# Mutating a minibinder against a Pseudonocardiaceae GNAT family acetyltransferase

Target sequence: MVVRPIEEADRIVVGRLVLELQHAHTAVAHGEVFFPASLPGFLVEQQDRVLGLLTYATSGPVMEIVTIDALRRGRGVGSSLVDAAVLRARELGCTRIRLTTTNDNLDAMRFYQRRGFKLAALRPDAVRESRRLKPEIPVVGDYGIPITDELDLERRVSIR

Starting minibinder: MKKKLYGFLLINFFKNGKTKKFYSAFGSKKKNLTKEELKEILKKELEKESTQLIIKKYAEKHNVELVSITFEFEEE

Predicted starting complex, target first:
């Protein structure tokens, strides 16, 4: 299992993966638009198969995880991607890693909190604005929960 | 047996005398589509107000100018 940076030749593959996984992450958060296939990030590969994807954007001291997906559970794929993002954040001089998810995505909240992320913000009804940009966002999401709100999770990056 | 066909918008922006290429995940994974049919679907997606708003908002935020949009296809 190999974690490697996304390269220019991977852009179509990344775009295809994001499309196929359609419930993993949105390209719209906190009123901002992202094109995941054009962002830096990491792939996890094994035997010519992609097992996971992470894309990120940076703004000053903050790295934002834009998309993250593990296609195969129980292999440490998600943890390996987060570890690579942390290391990259240090290299870039970032002091924090942040992500936005929606209120229905309980699995993401569990995953990140177990890995040292803390709830940092709640934006009630923020998904209404996101639907102006992405009207295909479903009304009902994970576990039958209506998708209405954005939540931020955040972790500090140790320079040590 | 027909393969899944994926289509994407390739969005090209210009900034500071250089062209920057961006790949959009706009596309369709419907079965039994030809490239021509999928291209028409992508043209309709590009024409949507939400898509135009996304491109405009991105260009404004990043202070870039749209140069061209082309289509890319990938078969399963």
């Amino acid at each position: 299992m190999v974690v490697r940076p996304i390269e220019e030749a991977d852009r179509i593959v990344v775009g295809r993966l994001v499309l196929e996984l359609q419930h993993a992450h949105t390209a719209v958060a906190h009123g901002e638009v992202f094109f995941p296939a054009s962002l830096p990030g990491f792939l996890v590969e094994q035997q010519d198969r992609v097992l996971g994807l992470l894309t990120y954007a940076t703004s000053g001291p903050v790295m934002e995880i834009v998309t993250i997906d593990a296609l195969r559970r129980g292999r440490g794929v998600g943890s390996s991607l987060v570890d690579a993002a942390v290391l990259r954040a240090r290299e870039l001089g970032c002091t924090r890693i942040r992500l936005t998810t929606t209120n229905d995505n309980l699995d993401a909240m569990r995953f990140y909190q177990r890995r040292g992320f803390k709830l940092a913000a709640l934006r009630p009804d923020a998904v209404r604005e996101s639907r102006r940009l992405k009207p295909e966002i479903p009304v009902v999401g994970d576990y039958g929960i209506p998708i209405t709100d954005e939540l931020d999770l955040e972790r500090r990056v140790s320079i040590r | 047996m027909k393969k899944k066909l994926y289509g994407f918008l390739l969005i090209n922006f210009f900034k500071n005398g250089k062209t920057k290429k961006f790949y959009s995940a706009f596309g369709s994974k419907k079965k039994n589509l030809t490239k021509e049919e999928l291209k028409e679907i992508l043209k309709k997606e590009l024409e949507k107000e939400s898509t135009q708003l996304i491109i405009k908002k991105y260009a404004e935020k990043h202070n870039v100018e749209l140069v061209s949009i082309t289509f890319e296809f990938e078969e399963e």

All structures and binding effects described here were inferred by computation, not observed in experiments.

## S to D at position 50

The binder's S50, in its second helix, rested against the target's P135. With aspartate there, predicted affinity was far lower, and the starting design remained the incumbent. The mutant could not be placed reliably on the target, perhaps because a larger, charged group fitted poorly beside the proline ring.

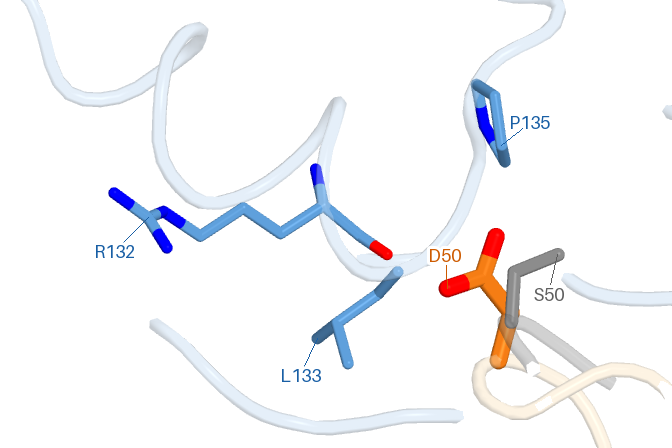
S to D at position 50 near the target's R132, L133 and P135, with the old side chain gray, the new one orange and target residues blue, as in all close-ups. Each close-up shows one of several predicted models, with close polar atoms joined by dashes; only those that persist from model to model count as bonds in the text.

## I to S at position 54

On the same helix, I54 touched the target's V33, F35 and L133. The modelled interface improved with serine, making this mutant the incumbent. S54 kept the V33 contact and hydrogen-bonded to the backbone of target L133, while binder F22 reached target F35 and binder S24 bonded to target H25. A small polar residue probably let the binder settle closer.

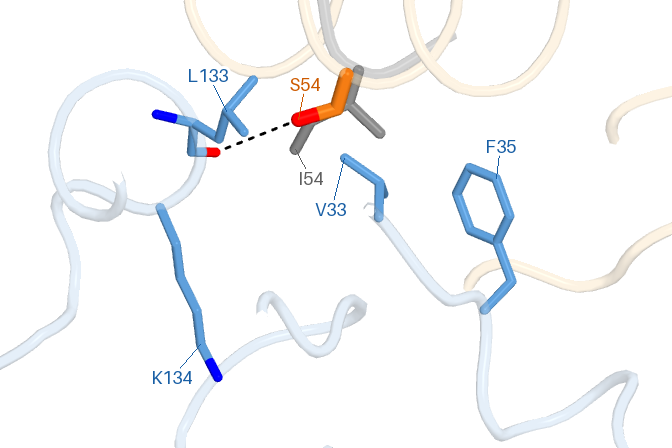
I to S at position 54, with target V33, F35, L133 and K134.

## S to A at position 24

S24, in the binder's second strand, touched target F35 and hydrogen-bonded to target H25. Alanine ranked about the same and was not kept. It touched both residues, but the hydrogen bond disappeared, as did one from binder E45 to H25. Those bonds apparently contributed little overall.

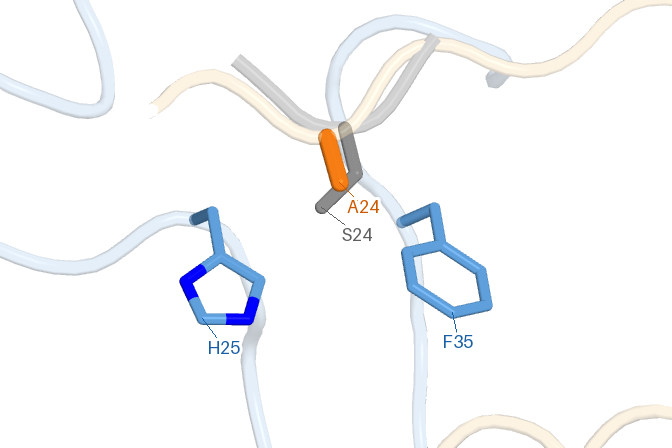
S to A at position 24, with target H25 and F35.

## F to V at position 22

F22, also in the second strand, lay against the target's F35 and S38. The valine mutant was predicted to bind more tightly and became the incumbent. V22 retained only F35, and binder S24 lay less snugly against target H25. Since fewer contacts did better, the ring may have been too bulky here.

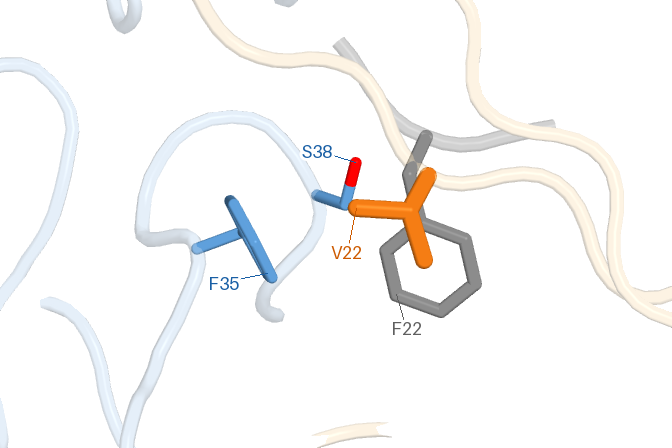
F to V at position 22, with target F35 and S38.

## F to W at position 26

Farther along that strand, F26 touched the target's H25. Tryptophan left predicted affinity essentially unchanged, so phenylalanine stayed. The larger ring made the same contact, and a new salt bridge from binder E76 to target R16 brought no evident benefit.

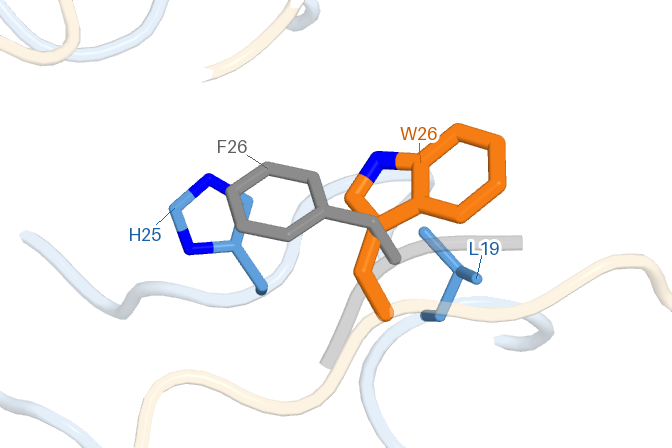
F to W at position 26, with target L19 and H25.

## V to Q at position 22

The incumbent's V22 leaned on target F35. With glutamine, the modelled interface neither improved nor deteriorated, and valine was retained. Q22 still met F35, and binder S24 nestled against target H25 again. The site evidently tolerated a flexible polar side chain.

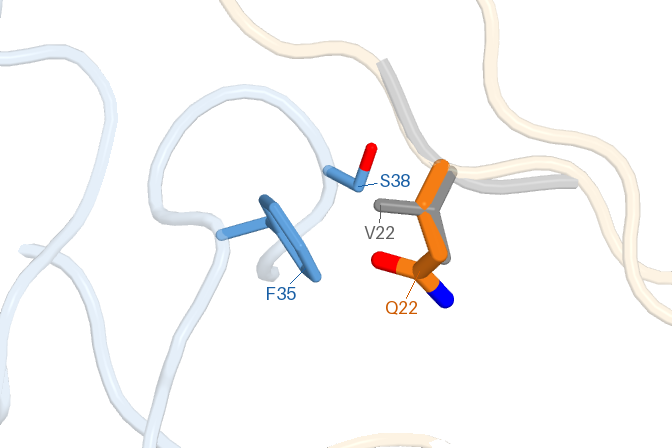
V to Q at position 22, with target F35 and S38.

## S to W at position 54

S54 touched target V33 and bonded to the backbone of target L133. The tryptophan mutant ranked far worse and was discarded. It had no dependable modelled position on the target. Given that serine had also beaten isoleucine, there was probably too little room for an indole ring.

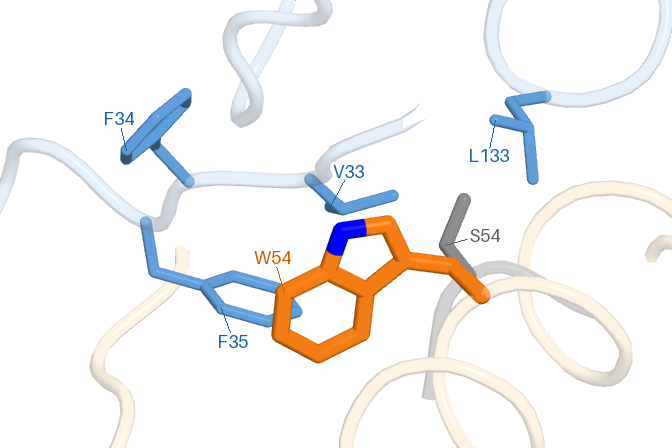
S to W at position 54, laid onto the earlier design's pose, with target V33, F34, F35 and L133.

## E to D at position 76

The binder's last residue, E76, only grazed target R16. Shortening it made no real difference to predicted affinity, and the incumbent stood. D76 lay against R16 and formed a salt bridge, but such a pair at a chain end may have gained little over contact with water.

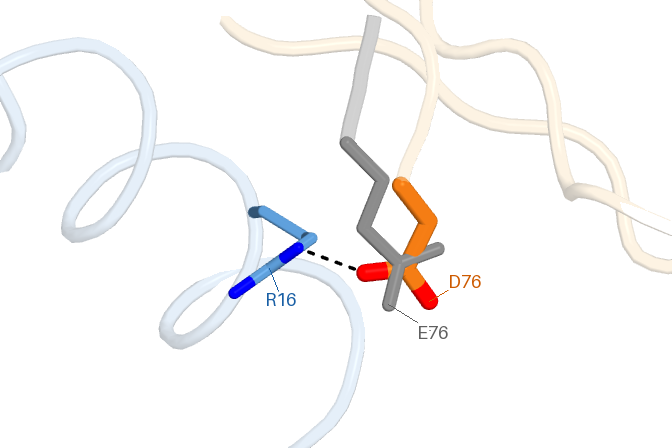
E to D at position 76, with target R16.

## S to I at position 50

In the incumbent, S50 touched the target's L133 and P135. The modelled interface deteriorated sharply with isoleucine, which was dropped. I50 touched the same residues, but binder S54 lost its bond to the L133 backbone and binder L53 left target R132. An E76 salt bridge to target R16, and binder E45 moving away from the like-charged target E136, did not compensate. Together with aspartate, this suggested that anything much larger than serine displaced the helix.

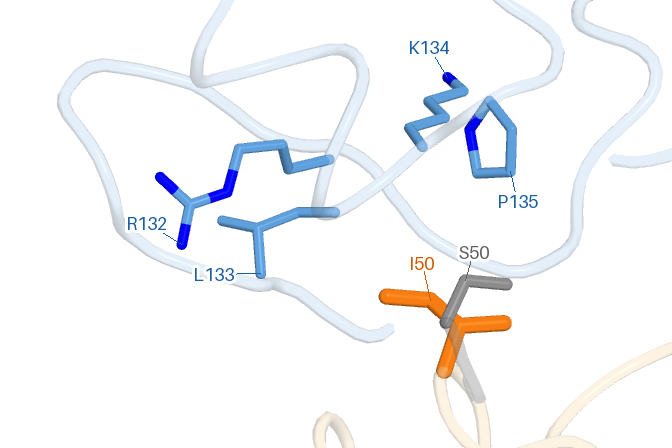
S to I at position 50, with target R132, L133, K134 and P135.

## E to W at position 74

E74, in the binder's third strand, sat against target I12. Tryptophan ranked level with the incumbent and was not adopted. W74 kept that contact, while binder E76 paired with target R16 and binder L53 lost target R132. Extra hydrophobic surface seemed to add little here.

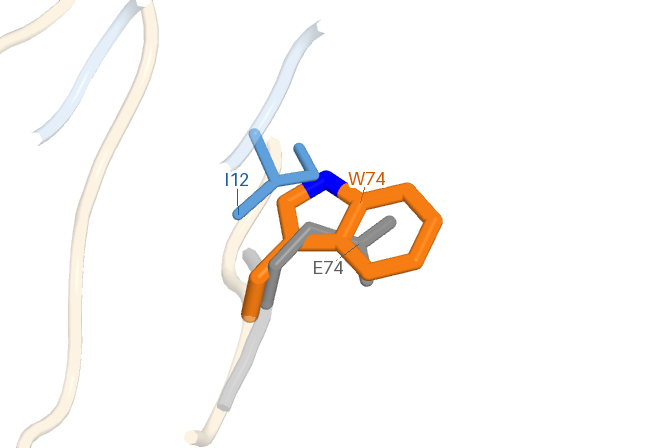
E to W at position 74, with target I12.

## G to V at position 27

G27, in the second strand, had only marginal contact with target L19. The valine mutant was predicted to bind about as tightly, so glycine stayed. V27 likewise only brushed L19, adding no appreciable contact.

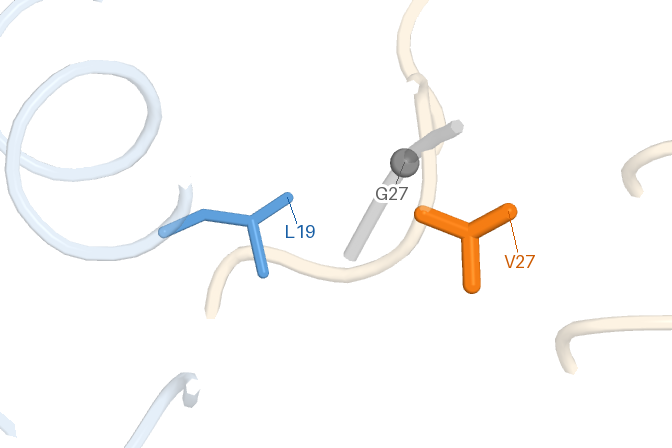
G to V at position 27, with target L19.

## G to A at position 27

The same glycine, at the fringe of target L19, was next replaced by alanine. Predicted affinity was higher, and this mutant took over as incumbent. A27 had no persistent target contact, but its neighbours shifted: binder A25 moved from target G15 to H25, and binder F26 from target H25 to I12 and G15. The benefit was probably indirect, though the contacts did not explain why valine had not done likewise.

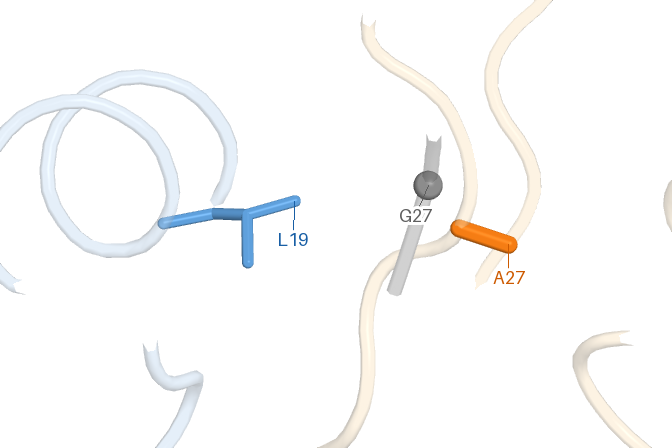
G to A at position 27, with target L19.

## S to A at position 24, with A27 present

S24 still touched target F35 and hydrogen-bonded to target H25. In this background alanine ranked better and was carried forward. A24 kept only F35, while binder F8 gained target R11 and binder Y23 gained contacts with target A37 and S38. Binder I11 lost target F35, F26 lost target A37, and E45 lost its bond to target H25. The mutation had been neutral earlier, so its value likely depended on how V22 and A27 had repositioned the strand.

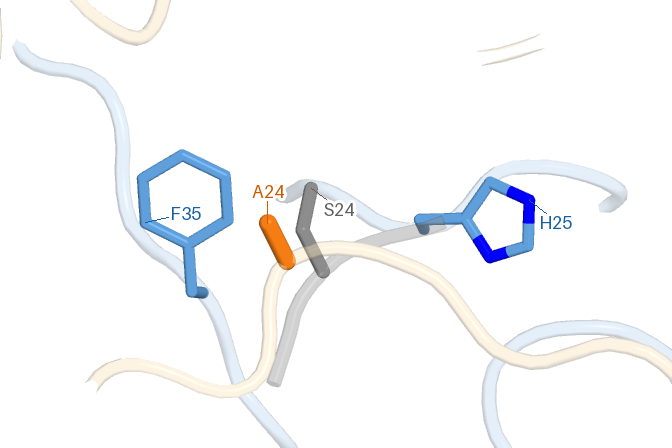
S to A at position 24, with target H25 and F35.

## A to V at position 25

The binder's A25 rested against the target's H25. With valine, the design was predicted to bind more weakly, and alanine stayed. V25 still met the histidine, but binder F8, Y23 and F26 lost contacts with target R11, S38 and R16, respectively. The branched side chain may have propped the sheet away.

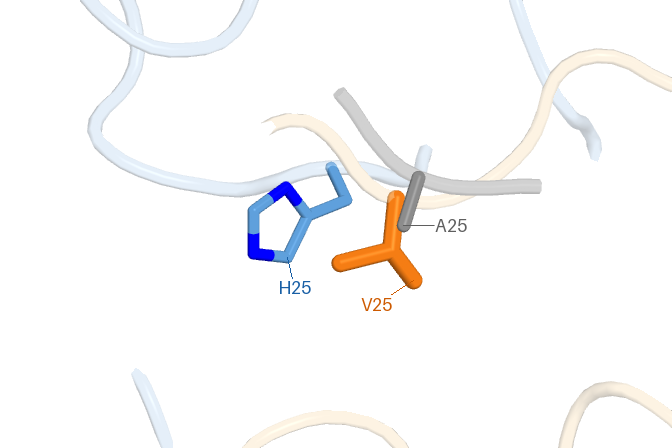
A to V at position 25, with target H25.

## E to V at position 75

E75, in the third strand, scarcely reached target I12. Predicted affinity held steady with valine, which was not kept. V75 had no lasting target contact, consistent with a position outside the main interface.

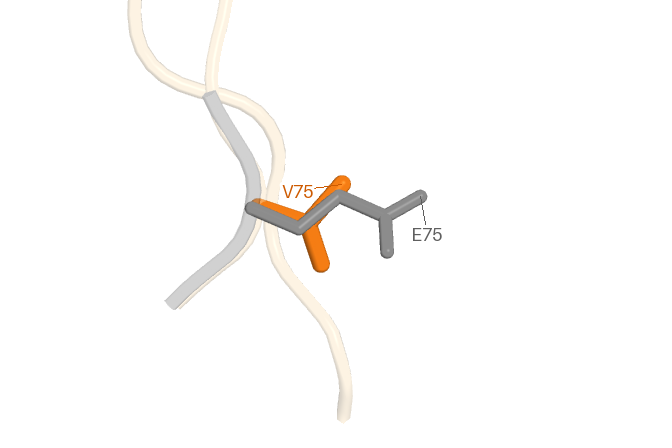
E to V at position 75, with no target residue close enough to draw.

## V to F at position 22

V22, against target F35, was returned to the original phenylalanine. Predicted affinity was much lower, so the incumbent remained. F22 regained target S38, binder I11 regained target F35, and binder Y6 moved from target I12 to R16 and E20. Meanwhile, binder F8 lost target R11 and binder Y23 lost its hydrogen bond to target E8. The ring apparently pushed the sheet toward its less favorable starting arrangement.

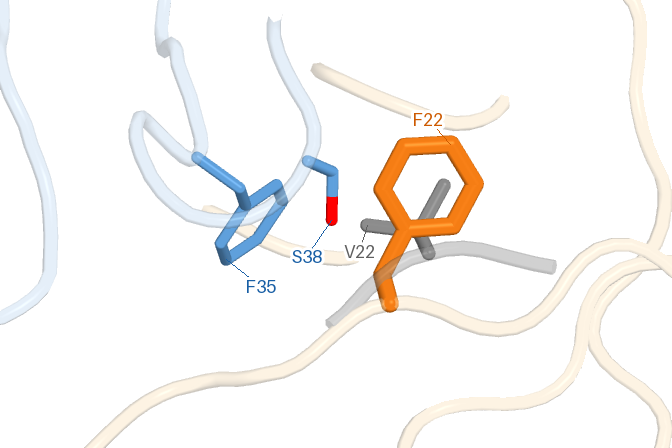
V to F at position 22, with target F35 and S38.

## E to Q at position 75

E75, just within reach of target I12, was swapped for its neutral counterpart. The ranking hardly moved, and glutamate stayed. Q75 was equally peripheral, again suggesting that charge here mattered little.

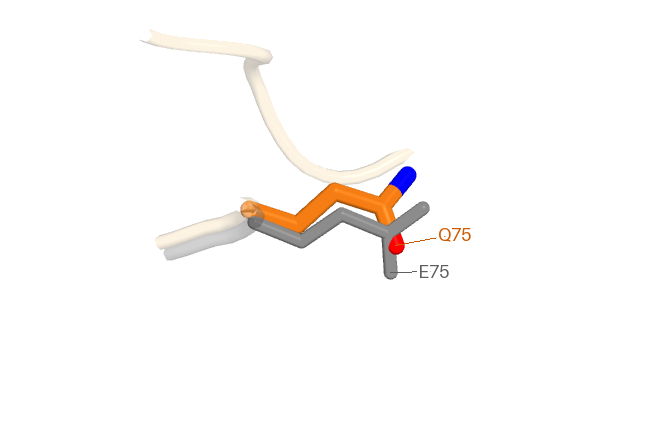
E to Q at position 75, with no target residue close enough to draw.

## V to I at position 22

V22, in contact with target F35, was enlarged to isoleucine. The modelled interface was about as good, and valine was kept. I22 touched both F35 and S38 of the target, so phenylalanine's penalty likely came from its bulky ring rather than from reaching S38.

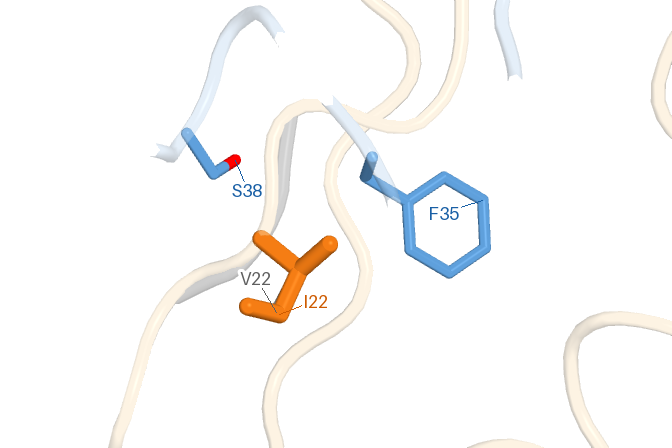
V to I at position 22, with target F35 and S38.

## The final design and what the predictions favored

The best design combined I to S at position 54, F to V at position 22, G to A at position 27 and S to A at position 24. It ranked far better than the start, with a confidently modelled interface.

Final sequence: MKKKLYGFLLINFFKNGKTKKVYAAFASKKKNLTKEELKEILKKELEKESTQLSIKKYAEKHNVELVSITFEFEEE

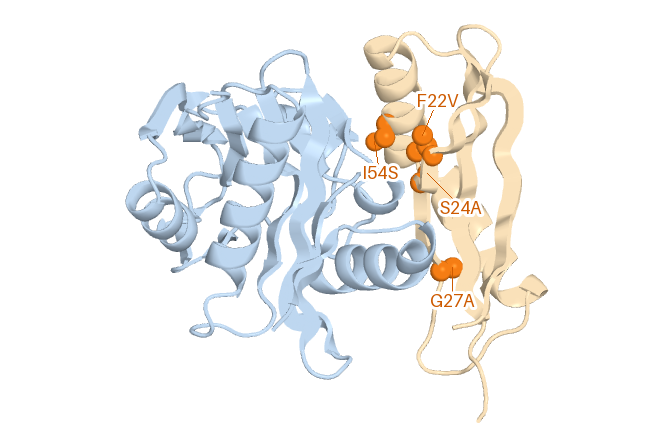
The final complex, with the target pale blue, the binder pale orange and side chains that differ from the start as orange spheres.

The binder's sheet carried much of the modelled interface. Aromatic Y6, F8 and F26 covered the target helix around I12, while Y23 hydrogen-bonded to target E8 and S38, the latter through backbone. Binder V22, A24 and Y58 surrounded target F35. On the second helix, L53 and K57 met target L133, and K61 formed a salt bridge with target E32. Of these, only positions 22, 24 and 26 were varied.

Above all, the predictions favored small side chains where the two proteins came close: serine at binder positions 50 and 54, alanine at 25 and 27 and, once the strand had shifted, alanine at 24. Position 22 accepted valine, isoleucine or glutamine, while the changes tried at 74 to 76 made little difference. The things to avoid were phenylalanine at 22, valine at 25, aspartate or isoleucine at 50, and large hydrophobic residues at 54.